# Interface substitutions in a minibinder against a YdhG-like protein

The target is a YdhG-like domain-containing protein from unclassified bacteria.

Target sequence: MNKYETVEKYIASQPSKQSEILQKIRELVKAEMPDAEEAMGYGVASFRLNGKPLLYYAAFKNHIGIYPVPKADGKLADEIKKYQTGKGTMQFILDKPIPYNFIKSLVRARRDENITR

Starting binder sequence: MSKNLKKVLSQMNEEEKEEFLILLAIMKEQFGMDDEASDEKFKKALKEAKEKGKSVSDAVEEIYQEMLKANQ

Predicted complex (target, then binder):
């Protein structure tokens, strides 16, 4: 069972800065993928699209985590390298500007993966 | 990721691998798990779930719930 029943409750429970960033990520995903299903999964916020994982996103003391890392080439792959800290993990440091346009590109890449599999 | 875990993953379909790798990434950040200790727990839990006819997704969720109990 997840500690929080809803993504809304999870986001509201976070410190002010993390909460604001998570809410912006949540809103950009909802705008891009209105059919995405939001839920708590593995203790963090998530979206699924057509029953498949789209994105997991979480707050930590000094960063926001986003999972998984999408398959990418070209410019998107180069940008992923700036934030990737593990095989399936991207970290966005709270003390730096949050690149919402890049995060939107990640979401679109994940949607494209879900379509082709 | 250890050789043992890579072998288990090679036996999964792509959707199963994805769910498992997502859980692994989240658990490492949430609980500070080292790769070898977490790999053995995941390997054991996946084997038990298969023996009981459970999906990989259900096994992954059970591992998460066990980790919550262990870190209370």
């Amino acid at each position: 069972m997840n500690k929080y029943e809803t993504v809304e409750k999870y986001i509201a429970s976070q410190p002010s800065k993390q909460s604001e960033i998570l809410q912006k990520i949540r809103e950009l995903v909802k705008a891009e993928m209105p059919d995405a299903e939001e839920a708590m999964g593995y203790g963090v916020a998530s979206f699924r699209l057509n029953g498949k994982p789209l994105l997991y996103y979480a707050a930590f003391k000094n960063h926001i985590g986003i999972y998984p890392v999408p398959k990418a080439d070209g410019k998107l792959a180069d940008e992923i390298k700036k934030y990737q800290t593990g095989k399936g993990t991207m970290q966005f440091i709270l003390d730096k500007p949050i690149p919402y346009n890049f995060i939107k590109s990640l979401v679109r890449a994940r949607r494209d993966e879900n379509i082709t599999r | 990721m250890s050789k043992n875990l890579k072998k288990v993953l090679s036996q999964m379909n792509e959707e199963e691998k994805e769910e498992f790798l997502i859980l692994l990434a989240i658990m490492k950040e949430q609980f500070g798990m080292d790769d070898e200790a977490s790999d053995e727990k995941f390997k054991k839990a996946l084997k038990e779930a298969k023996e009981k006819g459970k999906s990989v997704s259900d096994a992954v969720e059970e591992i998460y719930q066990e980790m919550l109990k262990a870190n209370q």

All structures and outcomes described here are computed predictions, not experimental measurements.

## Design 1

After changing binder leucine 23 to methionine, glutamate 29 to aspartate and leucine 68 to methionine, predicted affinity roughly matches that of the starting design, which remains the incumbent. Although shorter, Asp29 keeps the hydrogen bonds to target His63, Tyr67 and Gln91, and Met23 still rests on target Tyr42. Position 68 gives up only a marginal contact with target Met1.

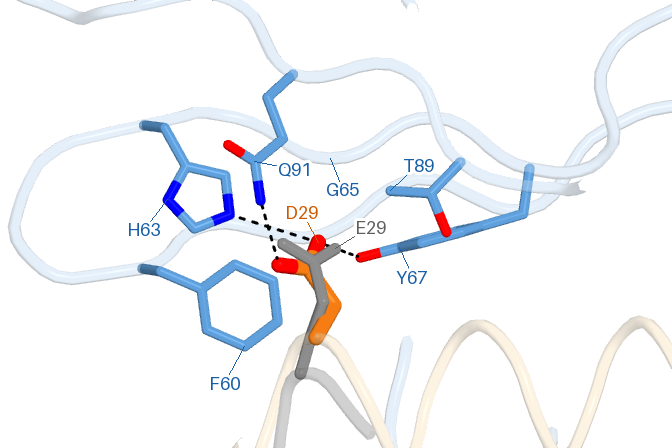
Binder glutamate 29 (gray) to aspartate (orange), with target His63, Tyr67 and Gln91 (blue). Only one of the repeated predictions is pictured each time, with dashes for its possible hydrogen bonds; the discussion ignores those that don't recur across predictions.

## Design 2

With glutamate 18 to serine, glutamate 19 to isoleucine and tyrosine 64 to valine applied, predicted binding is greatly reduced. The binder cannot be placed reliably. Previously, Glu18 formed salt bridges with target Arg110 and Arg117, Glu19 paired with target Arg48, and Tyr64 lay against target Tyr42 and Gly43. Losing either the charges or the ring could be responsible.

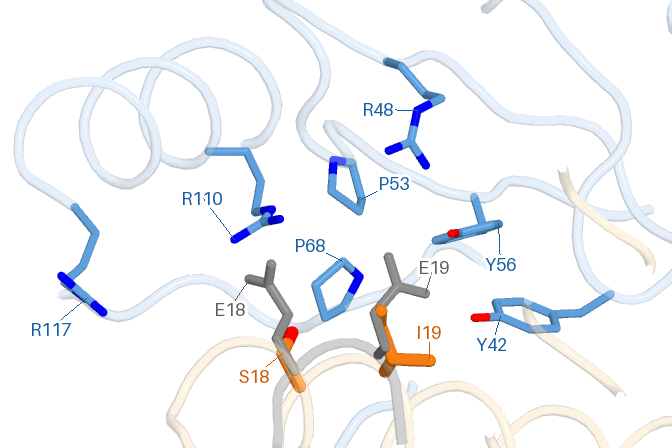
Glutamate 18 to serine and glutamate 19 to isoleucine, near target Arg48, Arg110 and Arg117.

## Design 3

Carrying glutamate 18 to asparagine, isoleucine 26 to alanine and glutamine 65 to leucine, the binder is expected to bind far worse than the incumbent. No dependable complex emerges. Alanine probably cannot fill the space Ile26 occupies among target Tyr42, Val44, Tyr56 and Tyr67, but the Glu18 charge and the Gln65 amide that bonds to the target backbone are also removed.

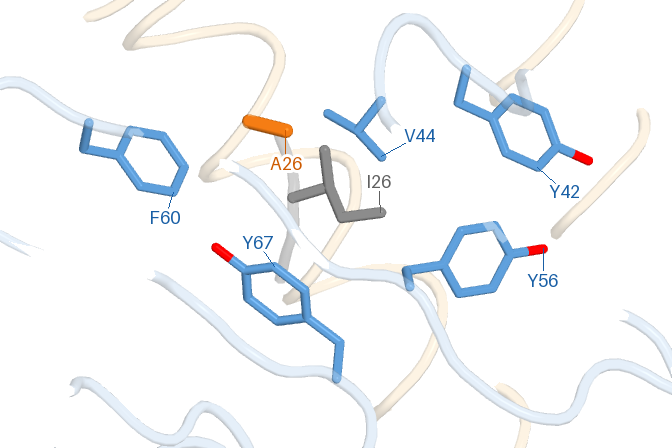
Isoleucine 26 to alanine, among target Tyr42, Val44, Tyr56 and Tyr67.

## Design 4

Per the model, glutamate 18 to tryptophan, alanine 25 to glutamine and isoleucine 26 to phenylalanine probably lower affinity sharply. The bound arrangement is uncertain. Ala25 and Ile26 both sat against target Tyr67, so larger residues may crowd that surface, and tryptophan cannot replace the Glu18 salt bridges.

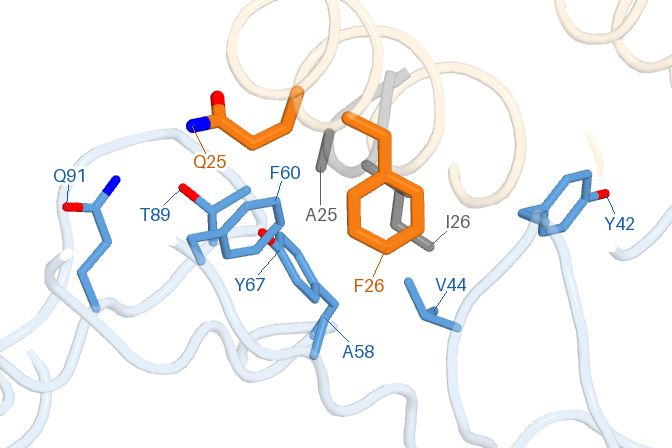
Alanine 25 to glutamine and isoleucine 26 to phenylalanine, near target Tyr42, Phe60 and Tyr67.

## Design 5

The prediction for glutamate 29 to alanine and glutamate 61 to aspartate is that binding is far down. The new contacts cannot be assigned. Glu61 only grazed the target, so the likelier cause is removal of the Glu29 carboxylate, which bonded to target His63, Tyr67 and Gln91.

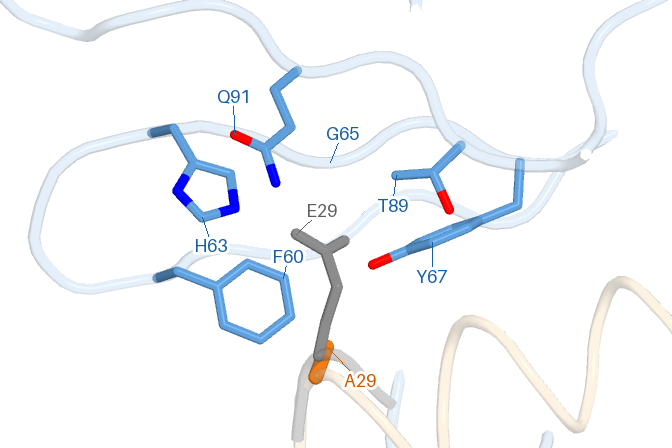
Glutamate 29 to alanine, facing target His63, Tyr67 and Gln91.

## Design 6

Switching leucine 23 to tyrosine, glutamate 29 to leucine and tyrosine 64 to leucine yields a much weaker predicted binder. The model settles on no trustworthy placement. Leucine cannot reproduce the Glu29 hydrogen bonds, and the other substitutions reshape side chains that lay against target Tyr42.

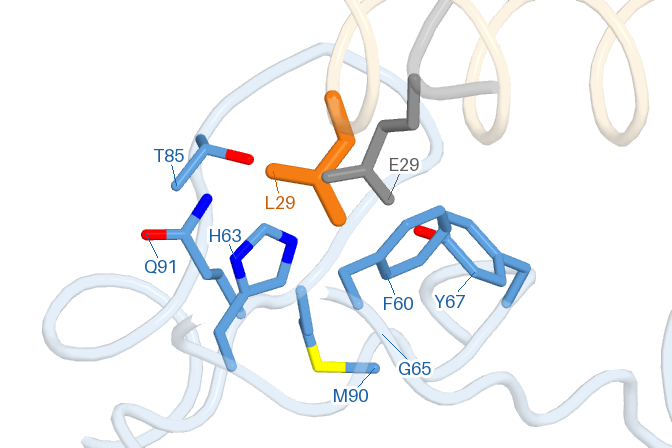
Glutamate 29 to leucine, near target Phe60, His63, Tyr67 and Gln91.

## Design 7

After glutamate 15 to aspartate, leucine 23 to valine and glutamate 29 to asparagine, the binder shows a predicted loss in affinity. Asp15 gains a salt bridge to target Arg117, and Val23 still meets target Tyr42. Asn29 bonds to target Tyr67 and Gln91 but no longer His63, suggesting that a neutral amide serves this site less well than a carboxylate.

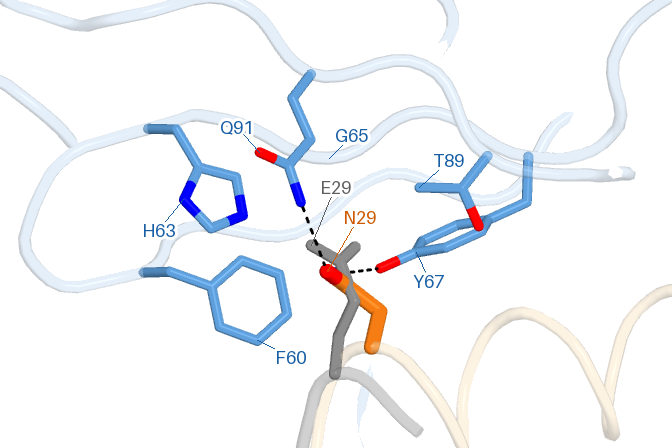
Glutamate 29 to asparagine, beside target His63, Tyr67 and Gln91.

## Design 8

With glutamate 29 to aspartate, glutamine 30 to methionine, lysine 52 to glutamate and tyrosine 64 to phenylalanine applied, predicted binding is maintained. Asp29 preserves the hydrogen bonds, Met30 still contacts target Phe60, and binder position 52 stays off the interface. Phe64 covers target Tyr42 and Gly43 without the former bond to the Gly43 backbone, so the hydroxyl appears dispensable.

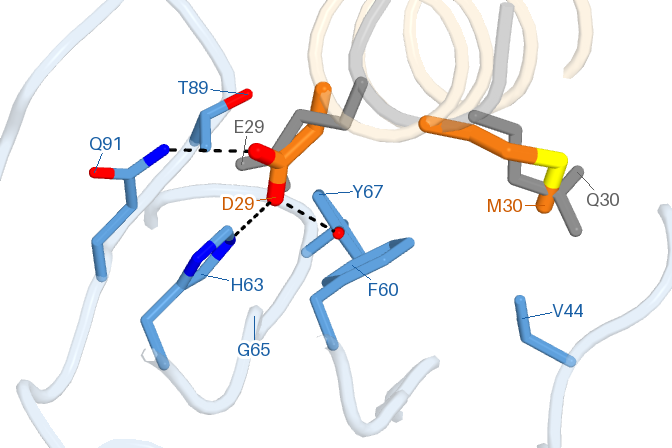
Glutamate 29 to aspartate and glutamine 30 to methionine, near target Phe60, His63 and Tyr67.

## Design 9

Carrying leucine 21 to tyrosine, isoleucine 22 to valine, alanine 25 to glycine and valine 60 to leucine, the binder is predicted to bind far better and becomes the incumbent. Tyr21 lies along target Lys87, which Leu21 only brushed. Val22 trades target Pro53 for Tyr67 while keeping Tyr42, Tyr56 and Pro68. Gly25 and Leu60 touch the target less than their predecessors.

Elsewhere, binder Glu15 gains a salt bridge to target Lys52, while Glu19 loses its bridge to target Arg48. Smaller residues at 22 and 25 may let the helix seat better, although no substitution can be credited alone.

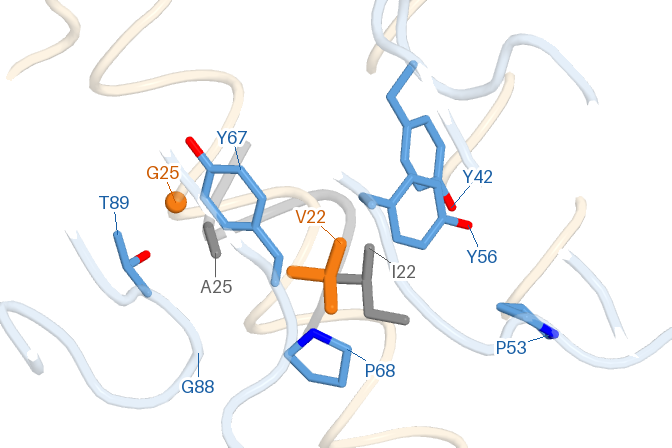
Isoleucine 22 to valine and alanine 25 to glycine, against target Tyr56, Tyr67 and Pro68.

## Design 10

Per the model, glutamate 15 to tryptophan and glutamate 19 to lysine probably leave affinity about unchanged, and the incumbent stays. Trp15 replaces a salt bridge with packing against target Lys52 and Arg117, which may compensate. Lys19 loses the hydrogen bond to target Tyr42, suggesting that this bond is not essential.

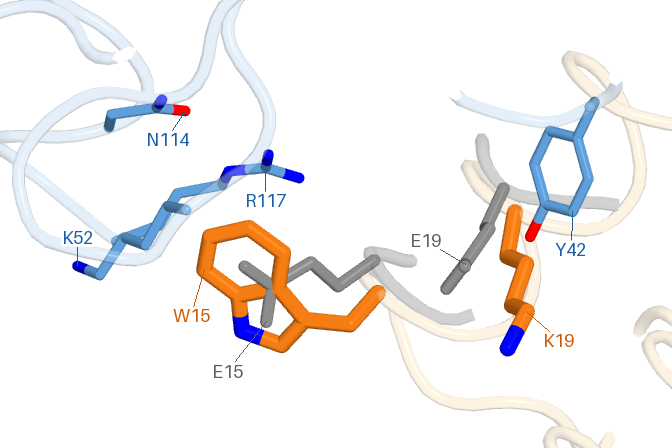
Glutamate 15 to tryptophan and glutamate 19 to lysine, near target Tyr42, Lys52 and Arg117.

## Design 11

For tyrosine 21 to leucine, glycine 25 to alanine, glutamate 29 to valine and leucine 60 to valine, predicted binding is sharply down. Val29 touches only target Phe60 and forms no hydrogen bonds to the target. The other residues all contact the target but reverse most of design 9, so the loss may have several sources.

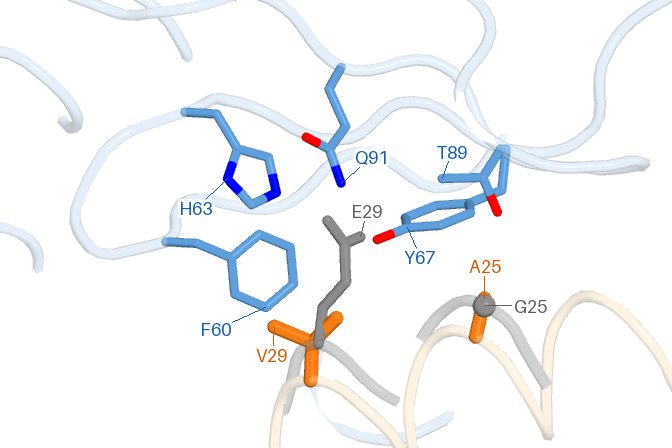
Glycine 25 to alanine and glutamate 29 to valine, near target Phe60, His63 and Tyr67.

## Design 12

Switching glutamate 15 to aspartate and glutamate 29 to aspartate gives a stronger predicted binder, and both substitutions carry forward. Asp15 keeps the salt bridge to target Lys52 and also reaches Arg117, while Asp29 retains the partners of Glu29. Because Asp29 accompanies no gain in designs 1 and 8, the added charge pairing is the more plausible explanation.

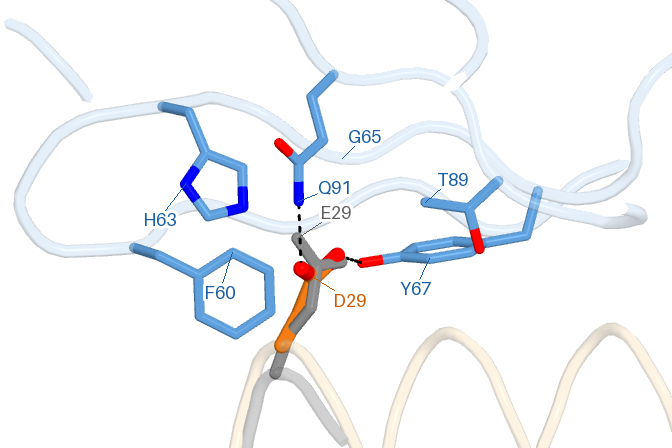
Glutamate 29 to aspartate, among target Phe60, His63, Tyr67 and Gln91.

## Design 13

After aspartate 29 to valine and glutamine 65 to leucine, computed affinity falls below the incumbent's. Val29 still lies against target Phe60 and His63, and Leu65 against target Met1, but both positions lose their hydrogen bonds. Nonpolar contact apparently does not make up the difference, even with a new bond from binder Glu19 to target Tyr56.

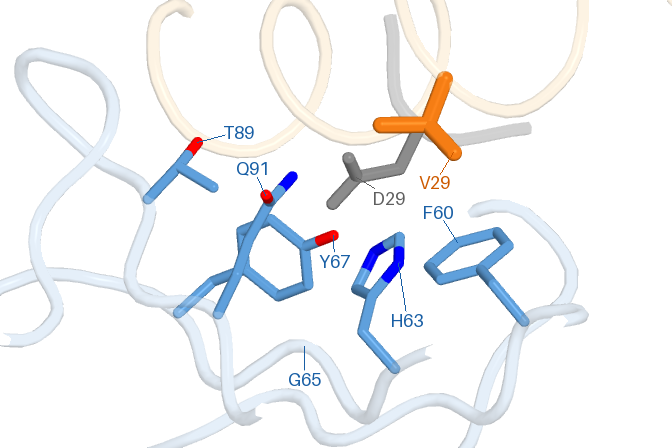
Aspartate 29 to valine, facing target Phe60, His63, Tyr67 and Gln91.

## Design 14

With glutamate 61 to histidine, glutamine 65 to aspartate and leucine 68 to tyrosine applied, predicted binding is enhanced, making this the incumbent. All sit on the binder's fourth helix. His61 settles against target Tyr42 and Tyr68 against target Met1, where their predecessors made only glancing contact, and Asp65 keeps the bond to the Met1 backbone. The rings plausibly broaden the packed surface.

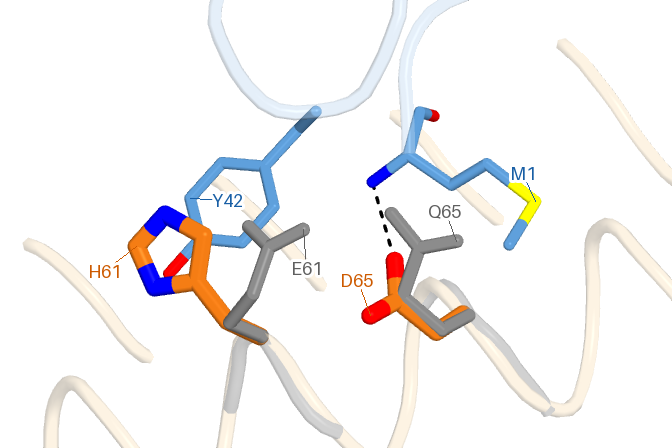
Glutamate 61 to histidine and glutamine 65 to aspartate, beside target Met1 and Tyr42.

## Design 15

Carrying aspartate 15 to glutamate, leucine 23 to methionine and histidine 61 to glutamate, the binder is expected to bind far worse. Glu15 still pairs with target Lys52 and Arg117, and Met23 and Glu61 both meet target Tyr42. Binder Asp65 leaves target Met1 for a salt bridge with Lys3. These contacts do not explain so large a drop.

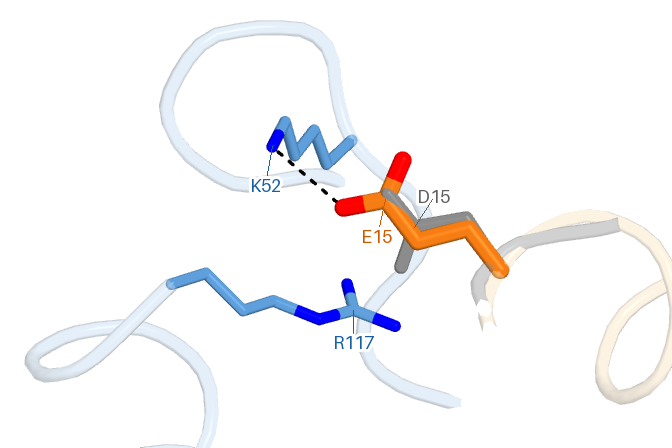
Aspartate 15 to glutamate, with target Lys52 and Arg117.

## Design 16

Per the model, glutamate 19 to leucine, valine 22 to glutamine and tyrosine 68 to aspartate probably lower affinity greatly. Leu19 loses the hydrogen bond to target Tyr42, and Asp68 scarcely reaches target Met1. Gln22 loses target Tyr67 and puts a polar amide against Tyr56 and Pro68, where shedding its water may be costly.

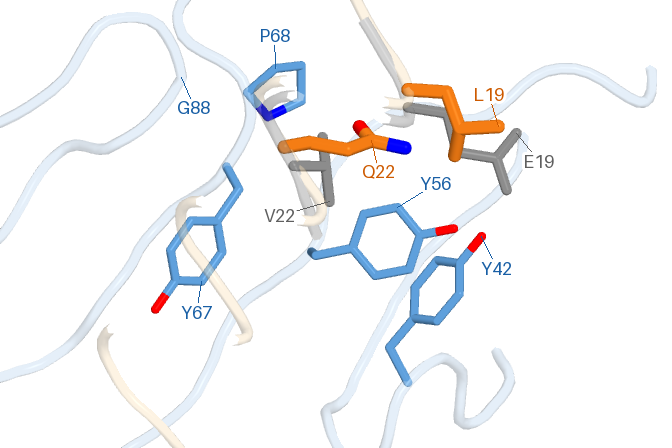
Glutamate 19 to leucine and valine 22 to glutamine, near target Tyr42, Tyr56 and Pro68.

## Design 17

The prediction for glutamate 19 to aspartate, glycine 25 to glutamate and aspartate 29 to proline is a steep fall in binding. Asp19 still bonds to target Tyr42, and Glu25 adds a bond to target Thr89. Pro29, however, retains only target Phe60 and, lacking a backbone amide hydrogen, may also distort the helix.

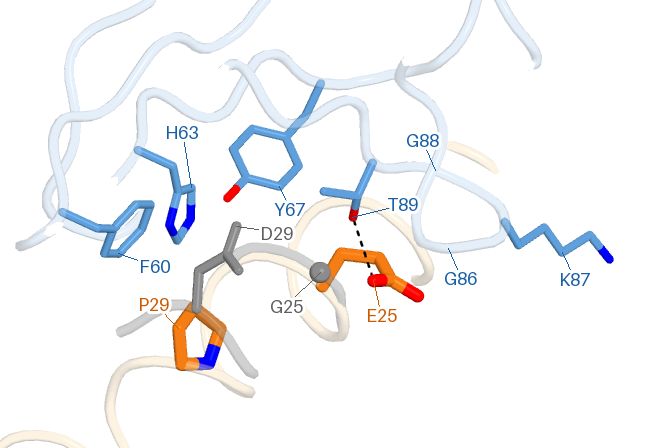
Glycine 25 to glutamate and aspartate 29 to proline, near target Phe60, Tyr67 and Thr89.

## Design 18

Switching glutamate 18 to aspartate, leucine 23 to glycine, aspartate 29 to leucine and leucine 60 to tyrosine leaves a much weaker predicted binder. Asp18 keeps the salt bridges to target Arg110 and Arg117. Tyr60 maintains contact with target Tyr42, but Gly23 nearly loses it. That gap and the missing hydrogen bonds at Leu29 are the probable causes.

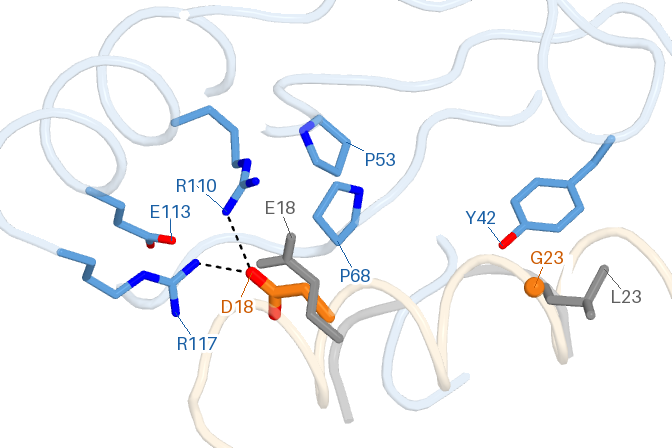
Glutamate 18 to aspartate and leucine 23 to glycine, near target Tyr42, Arg110 and Arg117.

## Design 19

After glutamate 14 to valine, glutamate 19 to aspartate and tyrosine 64 to tryptophan, predicted affinity is on par with the incumbent, which is retained. Val14 leans on target Arg117, and Asp19 keeps the bond to target Tyr42. Trp64 still covers target Tyr42 and Gly43 and bonds to the Met1 backbone, a gain perhaps offset by lost packing at binder Leu60 and Asp65.

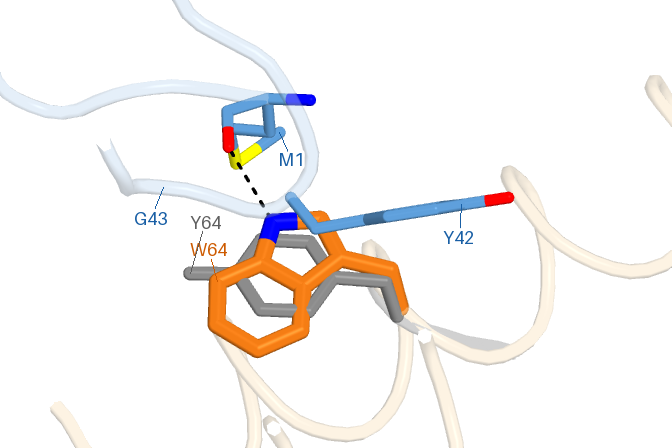
Tyrosine 64 to tryptophan, beside target Met1, Tyr42 and Gly43.

## Final design and target preferences

Design 14 is the best overall and is predicted to bind far better than the start. It combines the substitutions of designs 9, 12 and 14, and its interface is modelled with confidence.

Final binder sequence: MSKNLKKVLSQMNEDEKEEFYVLLGIMKDQFGMDDEASDEKFKKALKEAKEKGKSVSDALHEIYDEMYKANQ

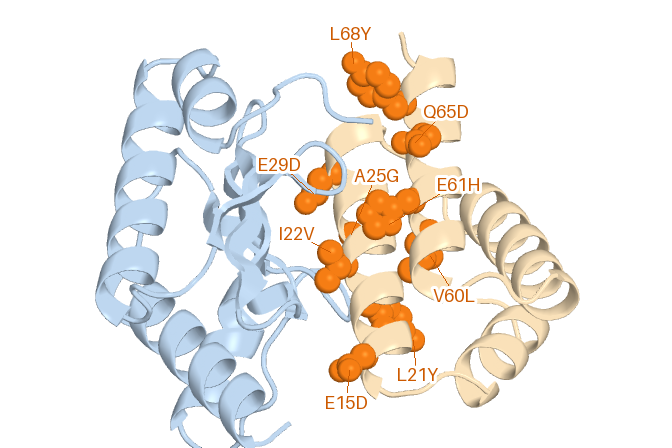
The final complex, with the target pale blue, the binder pale orange and side chains that differ from the start as orange spheres.

The predictions favor an interface carried by the binder's second helix, although substitutions made in groups leave individual roles inferred. The most consistent preference is a carboxylate at position 29, facing target His63, Tyr67 and Gln91. Acidic residues at 15 and 18 complement target Lys52, Arg110 and Arg117. Between these polar sites, binder Val22, Leu23 and Ile26 supply aliphatic packing against the target's tyrosine-rich surface, with glycine at 25 and Tyr21 along target Lys87.

On the fourth helix, the predictions favor rings at 61, 64 and 68 around target Tyr42 and Met1, and a hydrogen-bonding side chain at 65. They argue against nonpolar residues or proline at 29, removing the charge at 18, a polar residue at 22, glycine at 23, and markedly shrinking or enlarging the side chain at 26.